# Minibinder design against a uS7 domain protein from Selaginella moellendorffii

A lone histidine sat among the arginines and lysines of the binding site on this target, the small ribosomal subunit protein uS7 domain-containing protein of Selaginella moellendorffii. The structures and outcomes described here came from a computational model and, however plausible, were not verified by measurement.

Target sequence: MERSADTLSYVKDLNIKQRLMVKKFMNSCMRQGKKTKARTMCFKAFERLANHGDVLHILETAVENVKPICEVRRVRVAGSTHNVPAAIPLHRQQSLSMRWIVQAARNRFKAKKKMGMPKALADELLDASKRSGAARKKRDDLHRLAEANRTLAHYRWW

Starting binder, 88 residues: MDEEFREQGEKLIKMGEALHEQAERYIESADPEEREDLEVFAEMIKEFKRAYAELAGSPSGFDEEDAEDYLDDFESILEELEELLRRR

The two are predicted to dock like this:
């Protein structure tokens, strides 16, 4: 259930960049067509986060902590395929971070049916803000993979 | 690149350019807070145009979810700018 005046207060008091970030996060939660239900879920998660501190700060920190900087791309050179680390554009870093947080929250929800989705999302956001949780781990694993491939590439240059 | 993605992206770029021009005409009469907001929107439109050009120049490598997120994000930016300009 949505109370429109209370629900919108977080958005109206924010500056432009903050409002757009919150909208982008809500869009990430809206995985196809049910914007009203995803919106309600997000605000219920934010209400739970309010018990732990400034909701916007927790969200900003969680997203920043999960942003990947590099990935591995397959590059074909002279008939050989190489896994080469590549930078991720800034806009895509933010998109991937939010996607991984929402996906990790869904995995929490599926793993423990007593847990509602708002609690699963709030728990993941809180963990991500502390550099822990499944979304942060996915980011760290990607970076580890990129570093491993850089090392192997150096050995193949003899 | 998907034809629908390219058509939607070009449509949004043209809309962004039109709103940017409208914002430029308004900025002289805007108060300091509105002027700062308009400058933020101008930078965001510029960043989107650069990123779109990079995607359009790459024949592969984006997935459908990335494209959808990208266009949704830009549309949200333009909706906020349009609303700001309408309240004049």
């Amino acid at each position: 259930m949505e109370r429109s005046a209370d629900t919108l207060s977080y958005v109206k008091d924010l500056n432009i960049k903050q409002r757009l970030m919150v909208k982008k996060f809500m869009n990430s939660c809206m995985r196809q067509g049910k914007k009203t239900k995803a919106r309600t879920m997000c605000f219920k998660a934010f209400e739970r986060l309010a018990n732990h501190g400034d909701v916007l700060h927790i969200l900003e920190t969680a997203v920043e902590n999960v942003k990947p900087i590099c990935e591995v791309r397959r590059v074909r050179v002279a008939g050989s395929t190489h896994n080469v680390p590549a930078a991720i554009p800034l806009h895509r870093q933010q998109s991937l971070s939010m996607r991984w947080i929402v996906q990790a929250a869904r995995n929490r929800f599926k793993a423990k049916k007593k847990m509602g989705m708002p609690k699963a999302l709030a728990d993941e956001l809180l963990d991500a803000s502390k550099r822990s949780g499944a979304a942060r781990k996915k980011r760290d694993d990607l970076h580890r993979l990129a570093e491993a491939n850089r090392t192997l590439a150096h050995y193949r240059w003899w | 690149m998907d034809e629908e993605f390219r058509e939607q992206g070009e449509k949004l770029i043209k809309m962004g350019e039109a709103l940017h021009e409208q914002a430029e005409r308004y900025i002289e009469s805007a108060d300091p807070e509105e002027r700062e907001d308009l400058e933020v929107f101008a930078e965001m439109i510029k960043e989107f145009k650069r990123a779109y050009a990079e995607l359009a120049g790459s024949p592969s490598g984006f997935d459908e979810e990335d494209a959808e997120d990208y266009l949704d994000d830009f549309e949200s930016i333009l909706e906020e700018l349009e609303e700001l300009l309408r309240r004049r």

The binder's second helix lay against target I16, K17 and L20. Its third, rich in acids, faced the histidine, H91, and the basic residues nearby. Each variant was made from and compared with the incumbent, the best design up to that point. Replacements always refer to the binder.

(1) E65V was predicted to be unfavorable for the interaction. On the third helix, E65 had formed salt bridges with target R31 and R99 and rested against R99. With valine, the model found no reliable binding arrangement. A short, uncharged side chain cannot pair with arginine, which probably explained the loss.

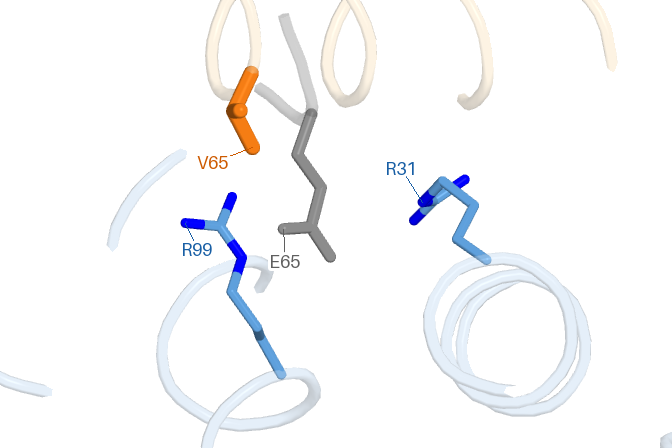
E65V near target R31 and R99, with the old side chain in gray, the new one in orange and target residues in blue. In every panel, a dashed line is a polar contact in that particular model; the text follows the consensus of the predictions, so the two can differ.

(2) E65R+E80Q was computed to be unfavorable for binding. Farther along the third helix, E80 had paired with target R19 and K23 and lain against L20 and K23. Glutamine removed that charge, while arginine at 65 put a positive charge where an acid had met arginines. The binder could not be placed with confidence, and either replacement might have been responsible.

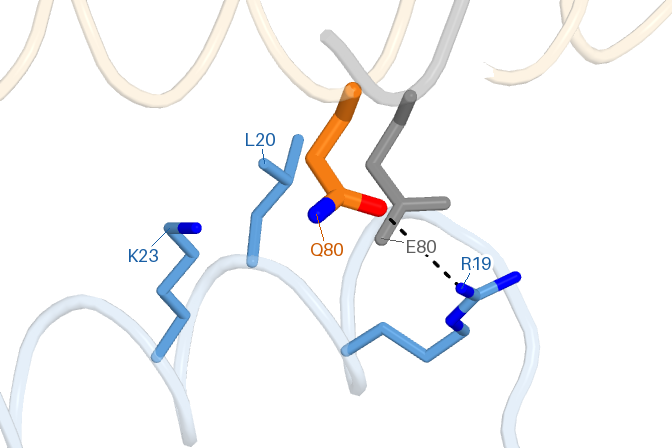
E80Q beside target R19, L20 and K23.

(3) With M44L+E65D, the binder was predicted to hold the target about as firmly. M44, on the second helix, had rested on target K17 and L20, whereas leucine only grazed L20. The shorter acid at 65 lost the salt bridges and just reached R99. Beside the earlier variants, this suggested that negative charge at 65 mattered more than exact pairing. The starting design remained the incumbent.

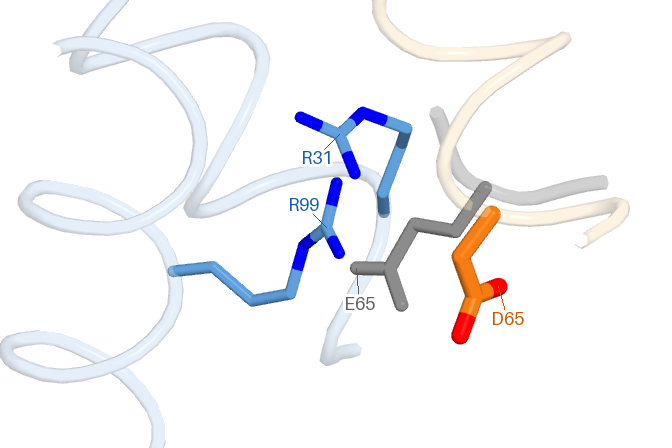
E65D near target R31 and R99.

(4) Under the E68L variant, the modelled interaction was essentially unaffected. Neither glutamate nor leucine at this third-helix position kept a lasting contact with the target, so this acid appeared dispensable. Elsewhere, binder M44 lost its contact with target K17 at no evident cost. The replacement was not kept.

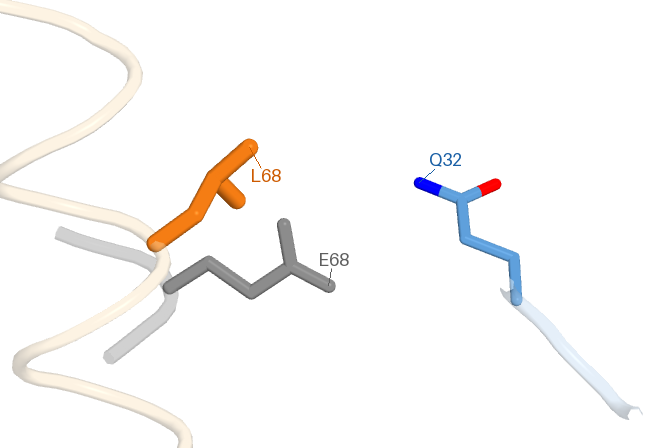
E68L with target Q32.

(5) S76K had a strongly unfavorable predicted effect. The small serine on the third helix had only brushed target L20 and N27, and with lysine no dependable complex emerged. A long, positive side chain may have been crowded there, or repelled by the basic surface.

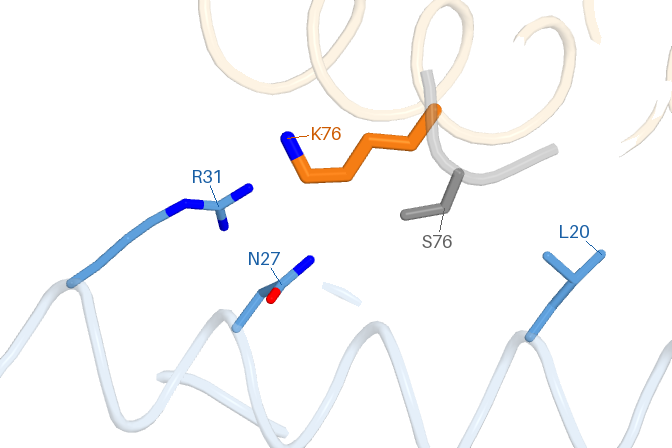
S76K with target L20, N27 and R31.

(6) V40T+D73I was predicted to be very unfavorable for binding. V40, on the second helix, had leaned on target K17. D73, on the third, had nestled against target K24 and H91, with a salt bridge to the lysine and a hydrogen bond to the histidine. Threonine added polarity to a packing position and isoleucine could make neither polar bond. The binder's placement became uncertain, and the effects could not be separated.

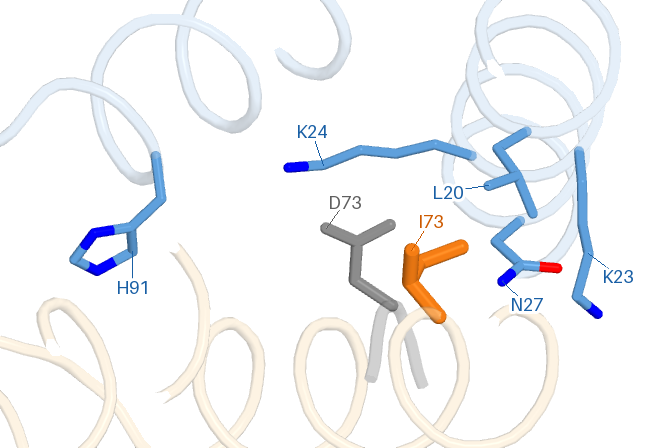
D73I among target L20, K23, K24, N27 and H91.

(7) With D72G, the binder was expected to hold the target about as firmly. This third-helix aspartate had made only glancing contact with target N27, and glycine made no consistent contact at all. The acid apparently contributed little, and the incumbent stood.

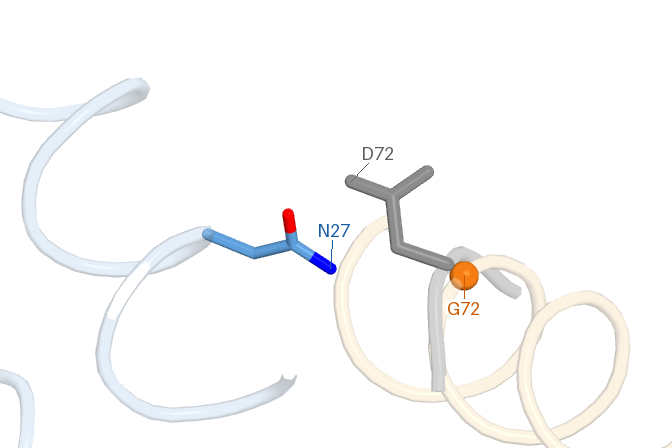
D72G near target N27.

(8) Under the D73W variant, the predicted interaction was disfavored. Tryptophan lacked the carboxylate that had engaged target K24 and H91, and the model settled on no convincing arrangement. Made alone, this replacement showed that position 73 was sensitive. Like the earlier isoleucine result, it fitted a need for a small acid.

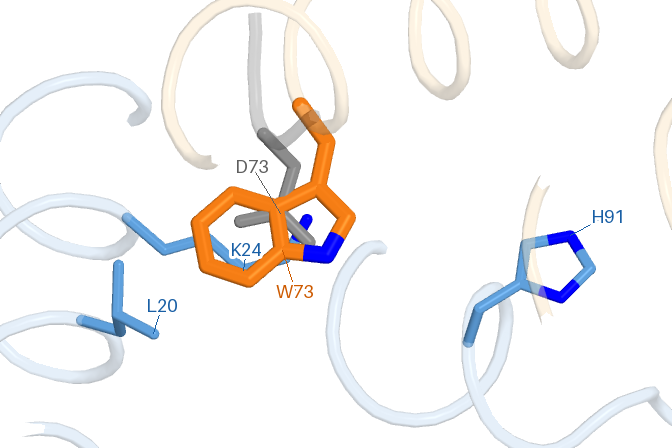
D73W with target L20, K24 and H91.

(9) S76D had no appreciable effect on predicted binding. Where serine had skimmed target L20 and N27, aspartate formed a hydrogen bond with N27. The bond brought no net gain, perhaps because polar groups give up contacts with water to make one. Serine was retained.

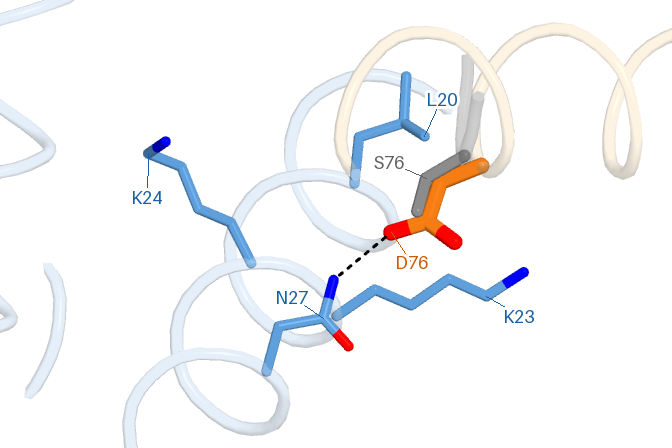
S76D with target L20, K23, K24 and N27.

(10) D66N+E80A was computed to be highly unfavorable for binding. D66, on the third helix, had lain against target R92 and formed salt bridges with R92 and R99. Asparagine kept its shape without its charge, and alanine removed the acid that had reached R19 and K23. No trustworthy complex resulted. Lost charge pairing was a likely cause, though neither position could be singled out.

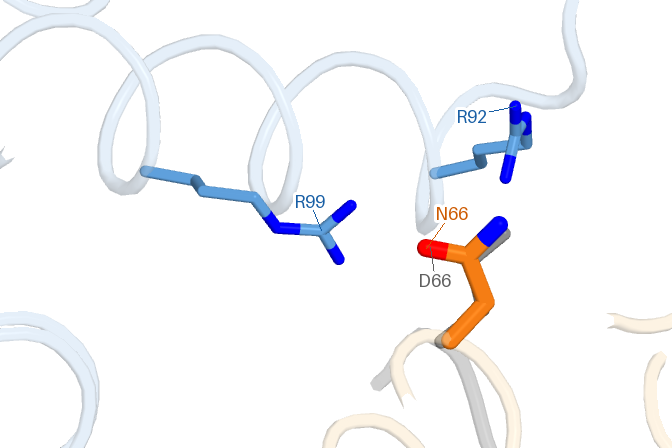
D66N near target R92 and R99, with the variant laid onto the earlier design's pose.

(11) With E80D, the binder was predicted to hold the target far less firmly. The charge was unchanged and the side chain just one methylene shorter, yet the binder could no longer be positioned reliably. Glutamate's length was probably needed to lie across target L20 and reach R19 and K23.

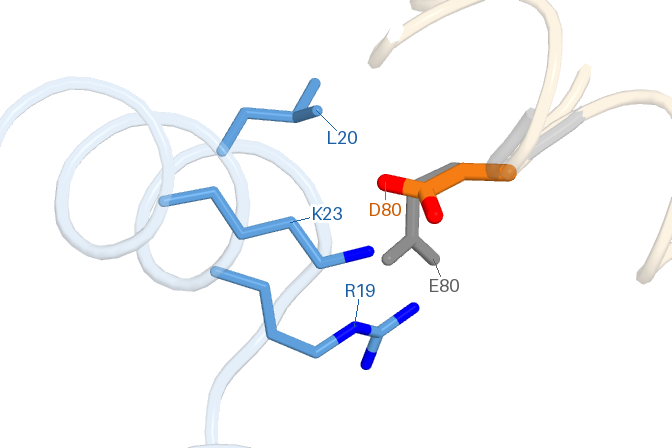
E80D near target R19, L20 and K23, with the variant laid onto the earlier design's pose.

(12) Under the D72F variant, the modelled interaction was favored. Aspartate had scarcely reached target N27, but phenylalanine settled against K23, K24 and N27. Lysines have long hydrocarbon stems beneath their charged tips, and the ring plausibly gained by covering them, as neither aspartate nor glycine had done. This variant became the incumbent.

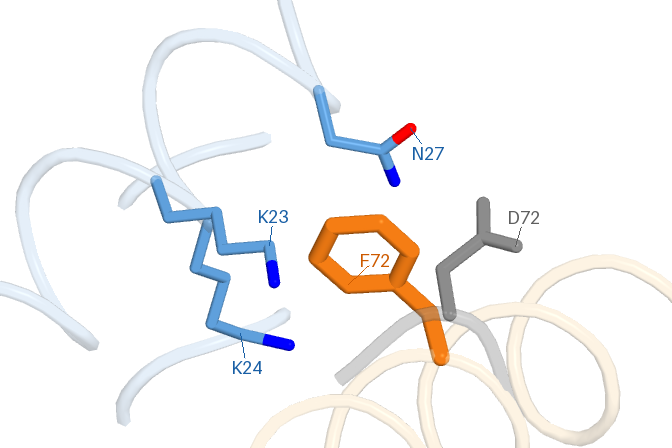
D72F with target K23, K24 and N27.

(13) L55I+F72L had an unfavorable predicted effect. Position 55, on the second helix, had no stable target contact with either residue. Leucine at 72 lost the ring's packing and only brushed target N27 and R31, and a new hydrogen bond from binder S76 to N27 did not compensate. The contacts pointed to the missing ring, although L55I was not tested alone. F72 stayed.

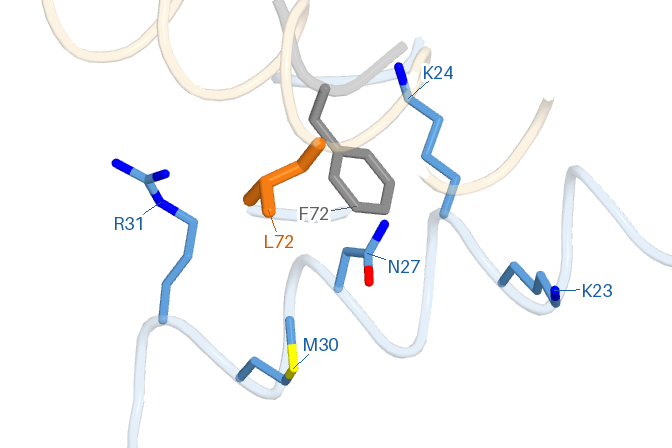
F72L with target K23, K24, N27, M30 and R31.

(14) S76D, this time alongside F72, was predicted to be strongly unfavorable for binding. Aspartate again hydrogen-bonded to target N27, where serine had merely grazed L20. However, binder F72 came away from K23 and K24, and binder F48 from H91. Positions 72 and 76 lay one helical turn apart, so an acid tolerated beside D72 may have disturbed the seating of the ring.

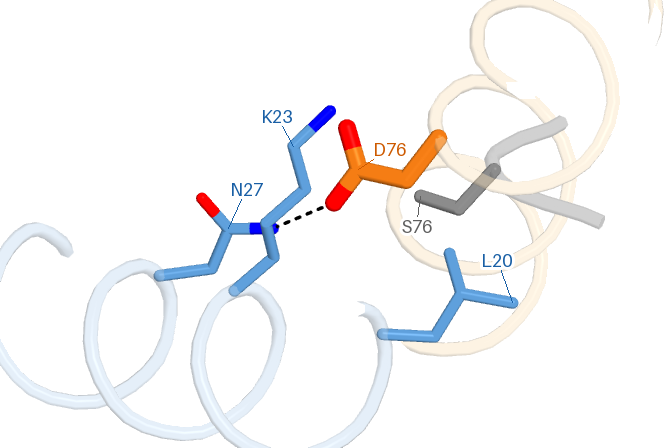
S76D with target L20, K23 and N27.

(15) With E54D+A56V, the binder was computed to hold the target more firmly. Both positions lay late in the second helix. Residue 54 just touched target P89 before and after, and 56 had no persistent contact. In the following loop, binder S58 gained a hydrogen bond to target R73 and P59 came to rest on W158, while F72 lost contact with K24. The benefit was presumably indirect, through the loop, and could not be assigned to either replacement. Both entered the incumbent.

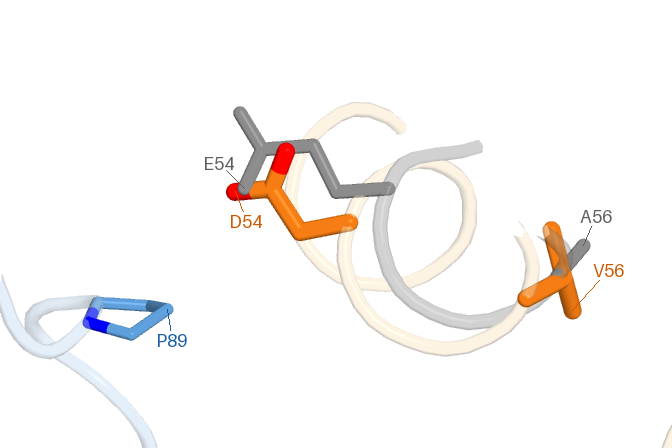
E54D+A56V with target P89.

(16) Under the F41L variant, the predicted interaction was favored. Phenylalanine and leucine at this second-helix position both lay against target I16, and binder E80 regained a contact with L20. The smaller hydrophobic side chain may have let the helices sit better, but the contacts explained little. L41 was carried forward.

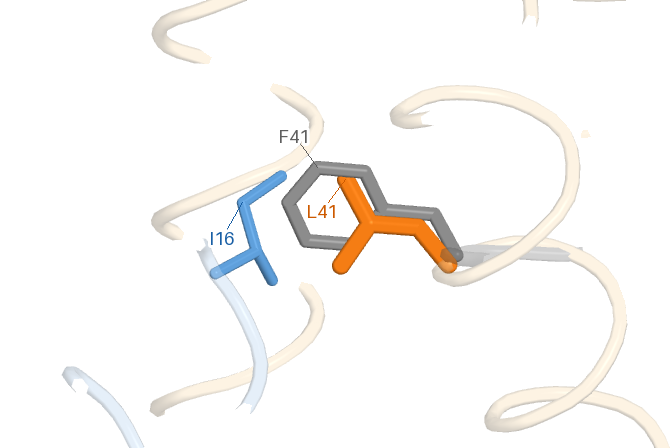
F41L beside target I16.

(17) S76D, made in the new incumbent, had a strongly unfavorable predicted effect. In place of serine's light touch on target L20, aspartate made a hydrogen bond to N27 and a salt bridge to K35, and binder D73 recovered its hydrogen bond to H91. Yet F72 again lost its packing on K23. The added polar bonds apparently could not offset a displaced ring, and S76 remained.

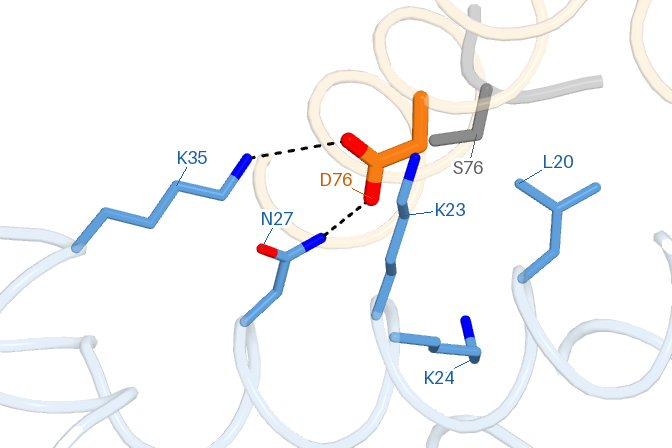
S76D with target L20, K23, K24, N27 and K35.

(18) F62D was computed to be roughly neutral for binding. Neither residue at this loop position kept steady contact with the target, and binder I77 lost its contact with target L20. An extra acid without a partner seemed to offer nothing, so the incumbent was unchanged.

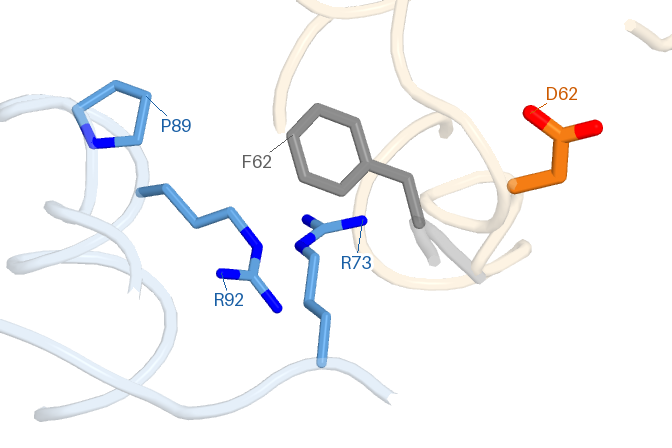
F62D with target R73, P89 and R92.

The best design was variant 16, carrying F41L+E54D+A56V+D72F. It was predicted to bind far better than the starting design, with a confidently modelled interface.

Final sequence: MDEEFREQGEKLIKMGEALHEQAERYIESADPEEREDLEVLAEMIKEFKRAYADLVGSPSGFDEEDAEDYLFDFESILEELEELLRRR

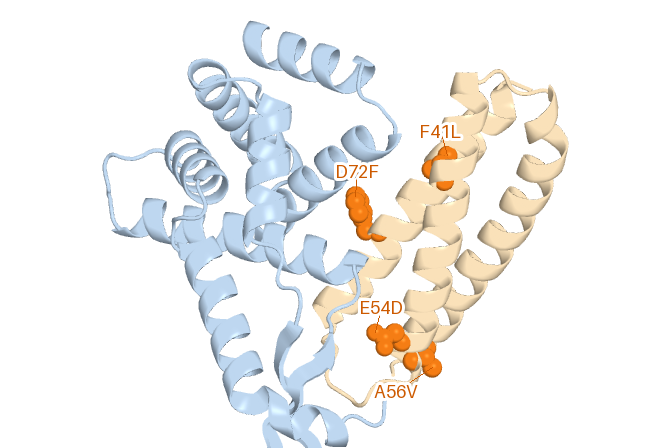
The final complex, with the target in pale blue, the binder in pale orange and side chains that differ from the start as orange spheres.

Overall, the predictions favored a third helix with acids facing the target's basic residues. In the final model, E65 paired with target R99, D66 with R92 and R99, D69 with R31 and R99, D73 with K24, and E80 with R19. Position 80 needed the length of glutamate, whereas 65 tolerated aspartate in a paired replacement. The evidence for D66 came only from a double variant, and D69 was never varied.

The predictions also favored an aromatic ring at 72 against target K23 and N27, a small serine at 76, and leucine over phenylalanine at 41 against I16. Binder V40, M44 and I77 supplied nonpolar contact around target K17 and L20, and F48 and Y70 lay against H91. D54 and V56 were favored as a pair, with the adjoining loop reaching target R73, W157 and W158. The changes to avoid, according to the model, were valine at 65, hydrophobic residues at 73, a shortened or neutralized side chain at 80, lysine at 76, and aspartate at 76 once F72 was present.